Q: How does an antibody grip a surface that mixes acidic side chains with an arginine and small hydrophobic patches? That is the problem at this site on a DUF5615 domain-containing protein from Bacteroidota.

Target: MNLLLDANISWRLIRLLTPHFEQIHHVEKCGLPIPASDIEIWNWAKANDAIIVTNDDDFYHFLAQKGFPPKIVLLRIGNQSTSHIQELIIRNRQQILALSESEQHGILEIV

Starting Fv: VH: QVQLQESGPGLVKPSQTLSLTCSFSGFSLSKISVKVGWIRQPSGKGLEWLAYIDSDDDKTYNPSLKSRLTISKDTSKNQVSLKITSVTAADTAVYFCARLRDKFPHYWGQGTLVTVSS VL: DIQMTQSTSSLSASVGDRVTITCRASQRITDRLAWYQQKPGKAVKLLIYYANILKSGVPSRFSGSGSGTDYTLTISSLQQEDFATYFCQQSYGGPLTFGQGTKLEIK

Here is the predicted structure of the unmutated complex.
Amino acid sequence: MNLLLDANISWRLIRLLTPHFEQIHHVEKCGLPIPASDIEIWNWAKANDAIIVTNDDDFYHFLAQKGFPPKIVLLRIGNQSTSHIQELIIRNRQQILALSESEQHGILEIV
Amino acid sequence: QVQLQESGPGLVKPSQTLSLTCSFSGFSLSKISVKVGWIRQPSGKGLEWLAYIDSDDDKTYNPSLKSRLTISKDTSKNQVSLKITSVTAADTAVYFCARLRDKFPHYWGQGTLVTVSS
Amino acid sequence: DIQMTQSTSSLSASVGDRVTITCRASQRITDRLAWYQQKPGKAVKLLIYYANILKSGVPSRFSGSGSGTDYTLTISSLQQEDFATYFCQQSYGGPLTFGQGTKLEIK
């Protein structure tokens, strides 16, 4: 399962999440422009079968307009430490995996 | 739609080289993290993983067989090939190719029977 | 190498029964465990991976559970089309290895 971490999430999470997922990507480390536009991120995630992990509502609006794929994990949190974000993603790993297989849902919101 | 199809010789004589080709559609080996591999099932026995290859041309072989195995790809033709040298009757099996995700075979071909017989 | 053991080689049940098939790893594999269905003359089908994640298009009567070394596949209400052989497989470490299979026969 491929995750693509949005720019507002620390790229340091790549190393911390790798033991729990097969592939972790970050928008600043995957060959996209820096900064990448939301549509460039969307298109990269679609082309690479990646789930976008973000705290930005803009991808929710892309999902409503364009449908999935790609799938979205939306972190509904304020500014949080890298370790707290790590814990949230790991704690919800099975729900994120289930999202990847869903034919009916394109988004998982984590509170 | 992901599809894979094996082709092989059907019959191979002992000591010869067995060559197999997997042709696939609905995905490309140019994508990051895509792997294609080979699994076999000898008659009356379980499944045995042989090898896989990824988009970076990284090749992983079953250590028990690696001295006889060669996996290769042709990305432009959507093909993966496997060779097994010095075959014996123990190599008689149904051979499957598969697309792997997270090191799980997610999509399998229907298999091709190869018989090693004099 | 990590050995995968399915202690039951054959199991008989009736349509509508709840069926469980077990798989044991020779060491802890966390949740890197998948279940496959094999029918004669058909491509092998992935049912479950990461121990309990149902593959898209697989009927919801299939479920997986377990952790560490012990894993189960459950069919909650057996259907006639579920007659098949079922294999477990680990992806945790070393060569990918499969269980010997459990043949499910419908009475």

A: It has to pair the charges while covering the greasy patches. Every structure and outcome here is computed rather than measured, with each effect judged by comparing predicted interfaces. HC and LC mark the antibody's heavy and light chains, unprefixed residues are the target's, and numbering runs sequentially along each chain.

Q: How does HC Ser33Asn look for binding?

A: Poor; predicted binding deteriorates. This CDR-H1 serine just grazes Asn2 and Gln23, and with asparagine no reliable pose emerges. The larger amide may lack room, and the starting design remains the incumbent.

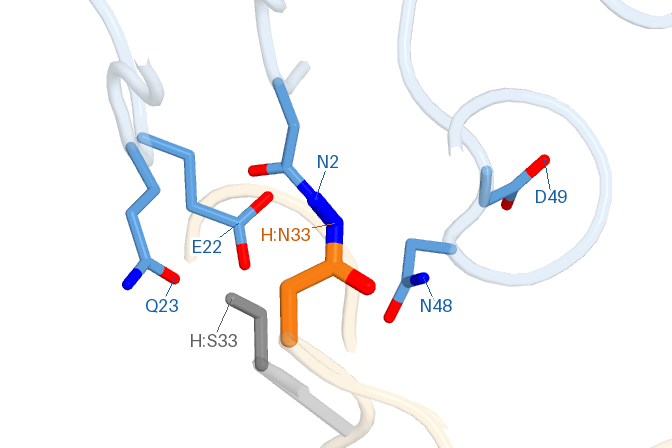
HC Ser33Asn, with the old side chain gray, the new one orange, and target residues including Asn2, Gln23 and Asp49 blue. Only one of the repeated predictions is pictured each time, with dashes for its possible hydrogen bonds; the text counts only contacts that most of the models share.

Q: Does LC Asp31Gln leave affinity intact?

A: No, predicted affinity drops. The CDR-L1 aspartate forms a salt bridge with Arg93, which neutral glutamine cannot do. That may be why the variant has no dependable pose.

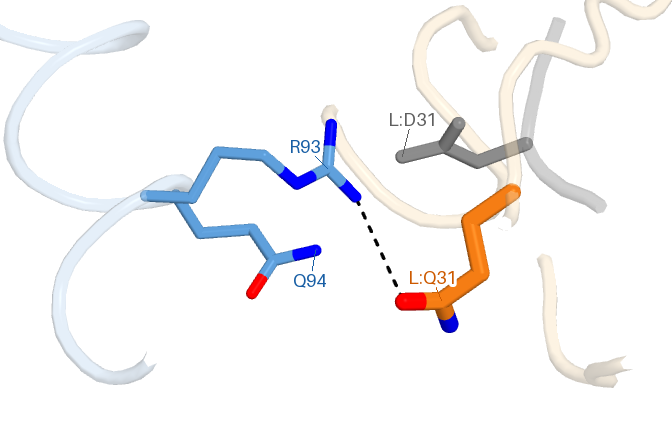
LC Asp31Gln beside Arg93 and Gln94.

Q: Is binding better after LC Ser56Asp, or not?

A: Not. It's predicted to be worse. This CDR-L2 serine hydrogen-bonds to Glu103 and, through its backbone, to Glu101. The variant's placement is uncertain, but a carboxylate beside two glutamates probably meets repulsion.

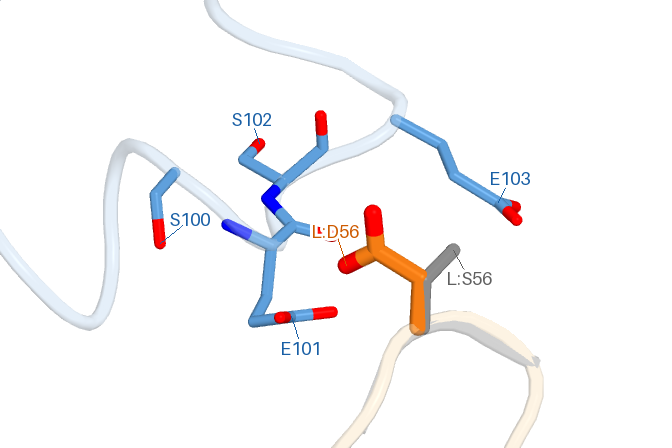
LC Ser56Asp, overlaid on the earlier pose, near Glu101 and Glu103.

Q: Does LC Asp31Tyr give better affinity than the incumbent has?

A: No, poorer predicted affinity, and no convincing pose. Like glutamine, tyrosine removes the charge that pairs with Arg93, suggesting that neither an amide nor a ring makes up for it.

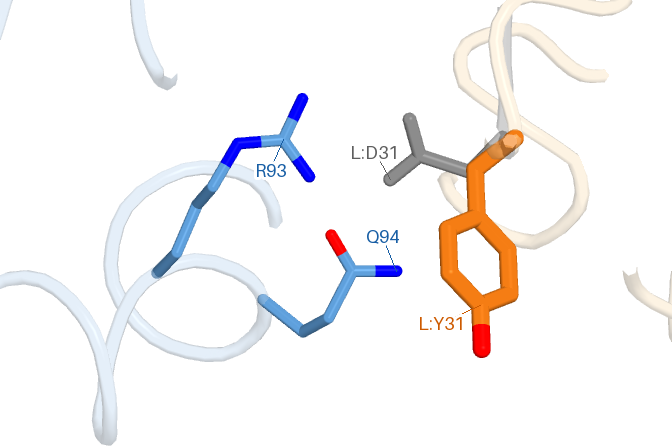
LC Asp31Tyr, overlaid on the earlier pose, near Arg93 and Gln94.

Q: True or false: with LC Asn52Asp, the antibody no longer binds as well as the incumbent.

A: True, it is expected to bind less well. The CDR-L2 asparagine hydrogen-bonds to Gln94, while the variant cannot be placed reliably. Aspartate has a similar shape, so the trouble may be the lost hydrogen-bond donor or the added charge.

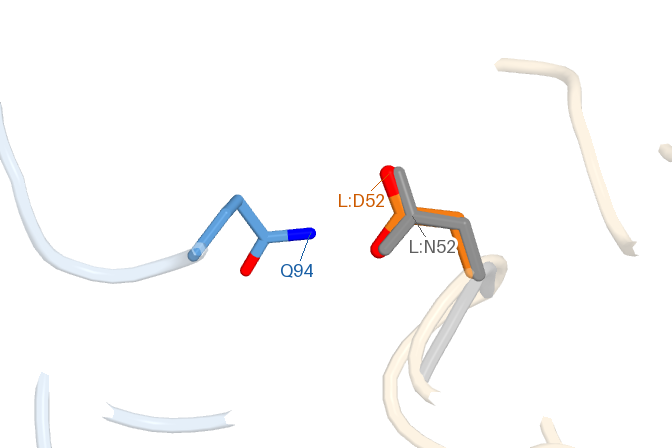
LC Asn52Asp, overlaid on the earlier pose, near Gln94.

Q: How does HC Asp56Asn look for binding?

A: Promising: predicted binding improves, and this variant becomes the incumbent. Neither residue at this CDR-H2 position keeps a lasting contact with the target, so there is no direct explanation. Elsewhere, HC Lys31 now rests against Asp49 and HC Ile32 against Asn48. Shedding a negative charge may suit this acidic site.

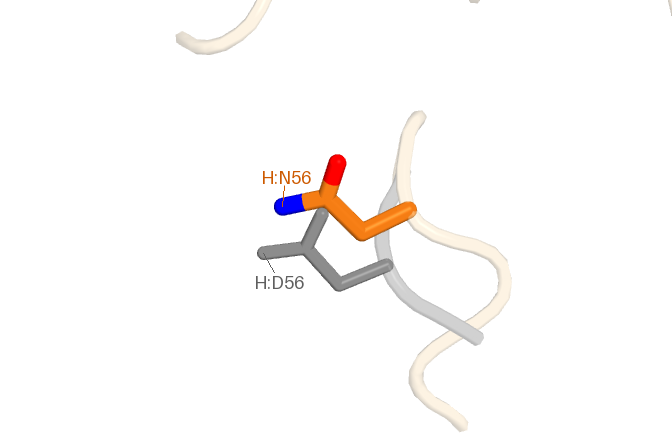
HC Asp56Asn, with no target residue close enough to draw.

Q: Does HC Ser33Gly leave affinity intact?

A: More than intact: predicted affinity increases greatly. In the incumbent, the serine hydrogen-bonds to Asp49. Glycine gives that up and only brushes Asn2 and Gln23, but the neighbouring HC Ile32 gains backbone hydrogen bonds to Asn2 and Asn48, and LC Ser56 settles against Glu101. A small, flexible residue may let the loop seat better, which also fits asparagine's poorer showing. This replacement is carried forward too.

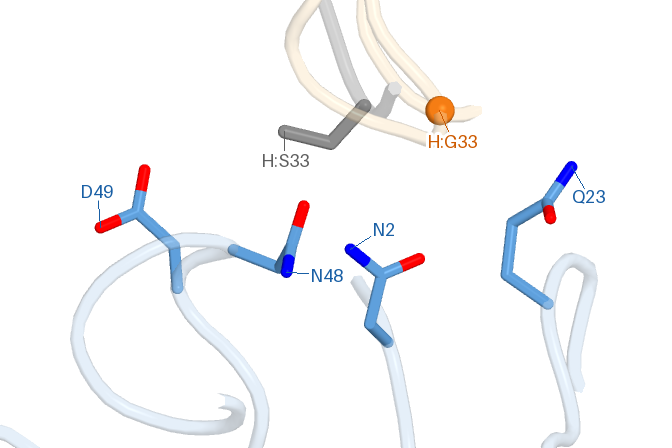
HC Ser33Gly with Asn2, Gln23, Asn48 and Asp49.

Q: Is binding better after LC Ile53Tyr, or not?

A: Not. It's far worse in the prediction. The CDR-L2 isoleucine lies against Leu97 and Ala98. Tyrosine keeps both and reaches Gln94, but the antibody shifts. Despite new contacts with Pro19 and Glu22, HC Lys31 loses its salt bridge to Asp49, and HC Ile32 its backbone bond to Asn2. Extra bulk here seems to unseat CDR-H1.

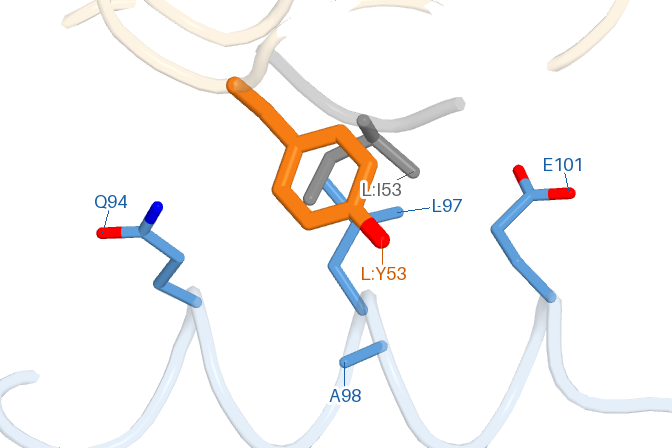
LC Ile53Tyr with Gln94, Leu97 and Ala98.

Q: Does LC Tyr50Thr give better affinity than the incumbent has?

A: No, much poorer computed affinity. This CDR-L2 tyrosine covers Leu97, and the threonine variant has no trustworthy pose. Threonine is probably too short to supply the ring's hydrophobic contact.

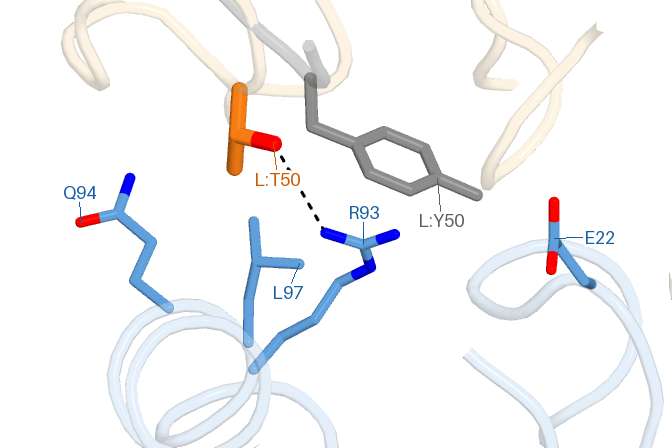
LC Tyr50Thr near Arg93, Gln94 and Leu97.

Q: True or false: with HC Lys103His, binding falls short of the incumbent's.

A: True, predicted binding is far weaker. The CDR-H3 lysine only skims Glu22, and histidine holds no consistent contact. New contacts appear elsewhere with Met1, Gln23 and Gln94, but HC Ile32 loses its hold on Asn48 and HC Lys31 its packing against Asp49. Lysine's charge may help near Glu22 in a way that mostly neutral histidine cannot.

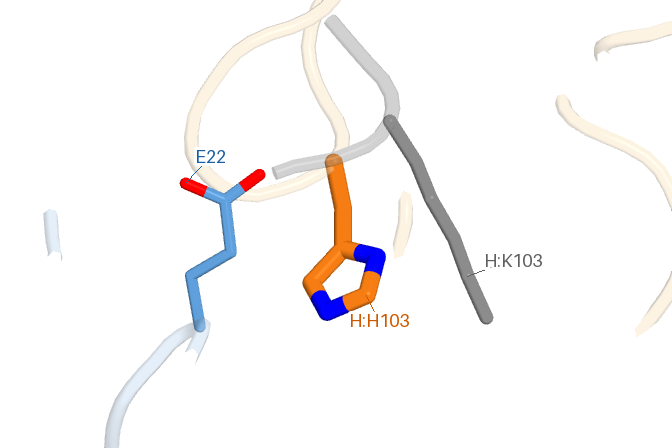
HC Lys103His beside Glu22.

Q: How does HC Ile32Ser look for binding?

A: Very poor; modelled binding deteriorates sharply. Besides making its backbone bonds, the isoleucine nestles against Trp44 and Asn48. Serine yields no credible pose, plausibly because a small hydroxyl side chain cannot cover the tryptophan.

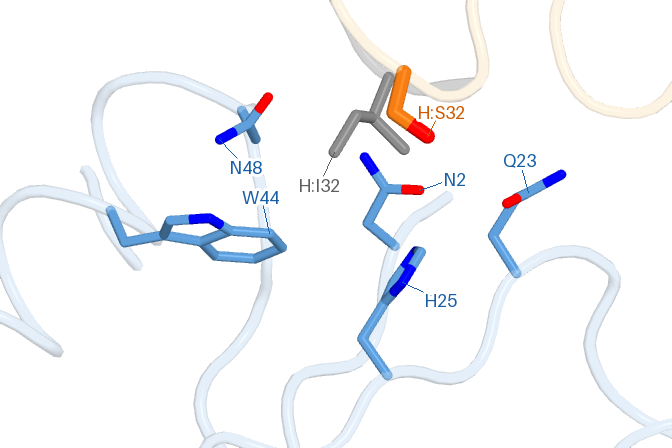
HC Ile32Ser, overlaid on the earlier pose, near Asn2, Trp44 and Asn48.

Q: Does LC Arg32Tyr leave affinity intact?

A: No, predicted affinity drops steeply. The CDR-L1 arginine hydrogen-bonds to the Pro19 backbone, though it sits near the similarly charged Arg93. Tyrosine would relieve that repulsion, yet gives no reliable pose. Arginine's reach and charge may be worth more than the repulsion costs.

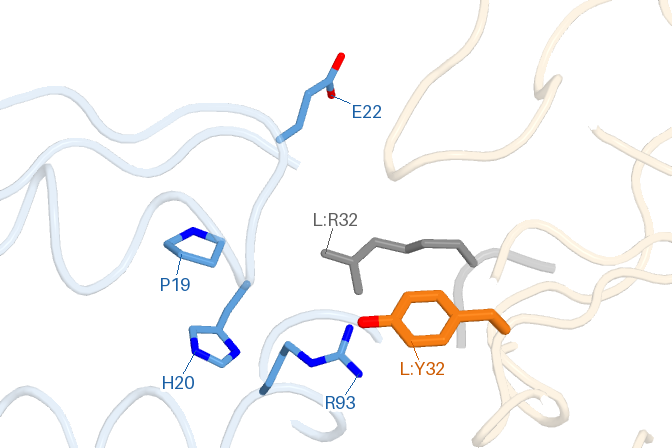
LC Arg32Tyr with Pro19, Glu22 and Arg93.

Q: Is binding better after HC Ile32Gln, or not?

A: Not. It's predicted to be much worse, with the docking left uncertain. Glutamine is longer than serine but also polar, so the contact with Trp44 probably depends on isoleucine's greasy, branched shape and not on size alone.

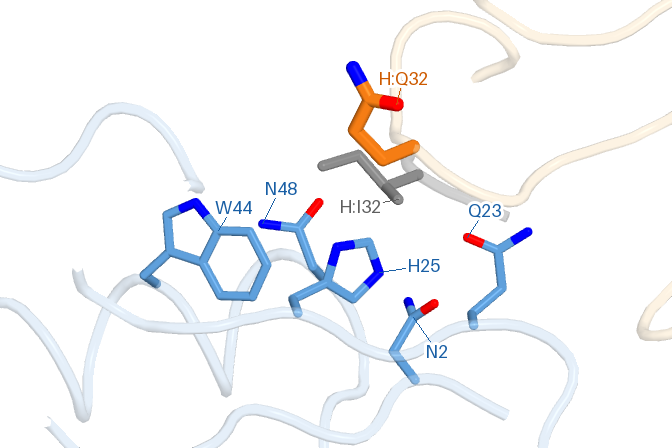
HC Ile32Gln, overlaid on the earlier pose, near His25, Trp44 and Asn48.

Q: Does LC Tyr50Trp give better affinity than the incumbent has?

A: No, far poorer predicted affinity. Tyrosine sits against Leu97, whereas tryptophan leaves the pose unresolved. With threonine also losing, the position appears to need a particular fit that a bigger ring doesn't offer.

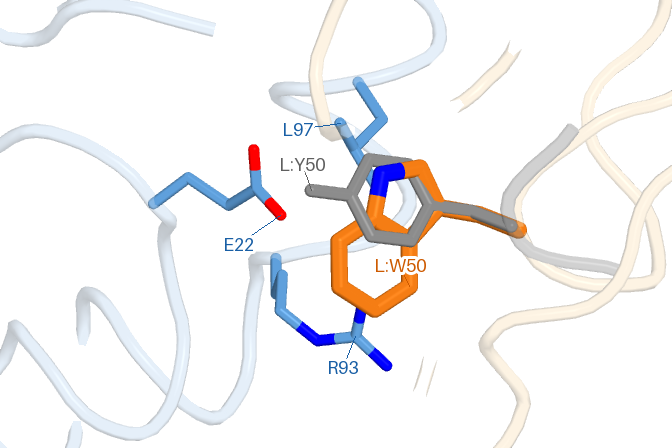
LC Tyr50Trp near Glu22, Arg93 and Leu97.

Q: True or false: with LC Tyr49Trp, the antibody no longer binds as well as the incumbent.

A: False; it is predicted to bind better, and the replacement stays. At this framework position, both rings lie against Glu101 and hydrogen-bond to it. Elsewhere, LC Asp31 gains a hydrogen bond to Gln94 and LC Lys55 presses against Glu101, while LC Arg32 loses its bond to Pro19. The broader indole may adjust the surrounding fit while still donating a hydrogen bond.

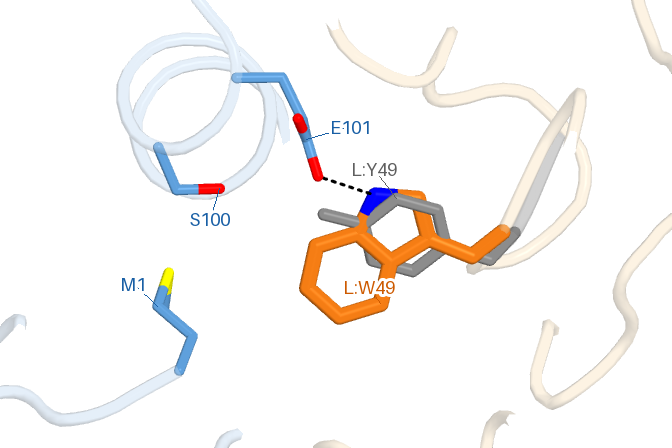
LC Tyr49Trp with Met1, Ser100 and Glu101.

Q: Which design comes out best overall?

A: The one combining HC Asp56Asn, HC Ser33Gly and LC Tyr49Trp. It is predicted to bind far better than the start, with a confidently modelled interface.

Final Fv: VH: QVQLQESGPGLVKPSQTLSLTCSFSGFSLSKIGVKVGWIRQPSGKGLEWLAYIDSNDDKTYNPSLKSRLTISKDTSKNQVSLKITSVTAADTAVYFCARLRDKFPHYWGQGTLVTVSS VL: DIQMTQSTSSLSASVGDRVTITCRASQRITDRLAWYQQKPGKAVKLLIWYANILKSGVPSRFSGSGSGTDYTLTISSLQQEDFATYFCQQSYGGPLTFGQGTKLEIK

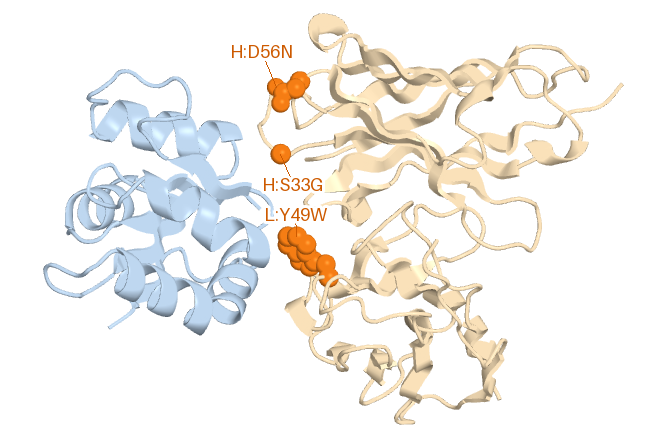
The whole final complex, with the target pale blue, the antibody pale orange and the changed side chains as orange spheres.

Q: What does this target want from a binder?

A: The predictions favor matched charges: HC Lys31 and HC Arg99 at Asp49, LC Arg32 at Glu22, LC Lys55 at Glu101, and LC Asp31 at Arg93. They also favor keeping HC Lys103, despite its scant contact.

The hydrophobic patches suit well-fitted side chains, with HC Ile32 on Trp44, LC Tyr50 on Leu97, and LC Ile53 across Leu97 and Ala98. Hydrogen bonds come from LC Trp49 at Glu101, LC Ser56 at Glu101 and Glu103, and HC Asp102 at the Met1 backbone. Glycine at HC 33 appears to let the neighbouring backbone bond to Asn2 and Asn48.

The predictions argue against aspartate at LC 52, LC 56 or HC 56, polar side chains at HC 32, shrinking LC 50, and extra bulk at HC 33, LC 50 or LC 53.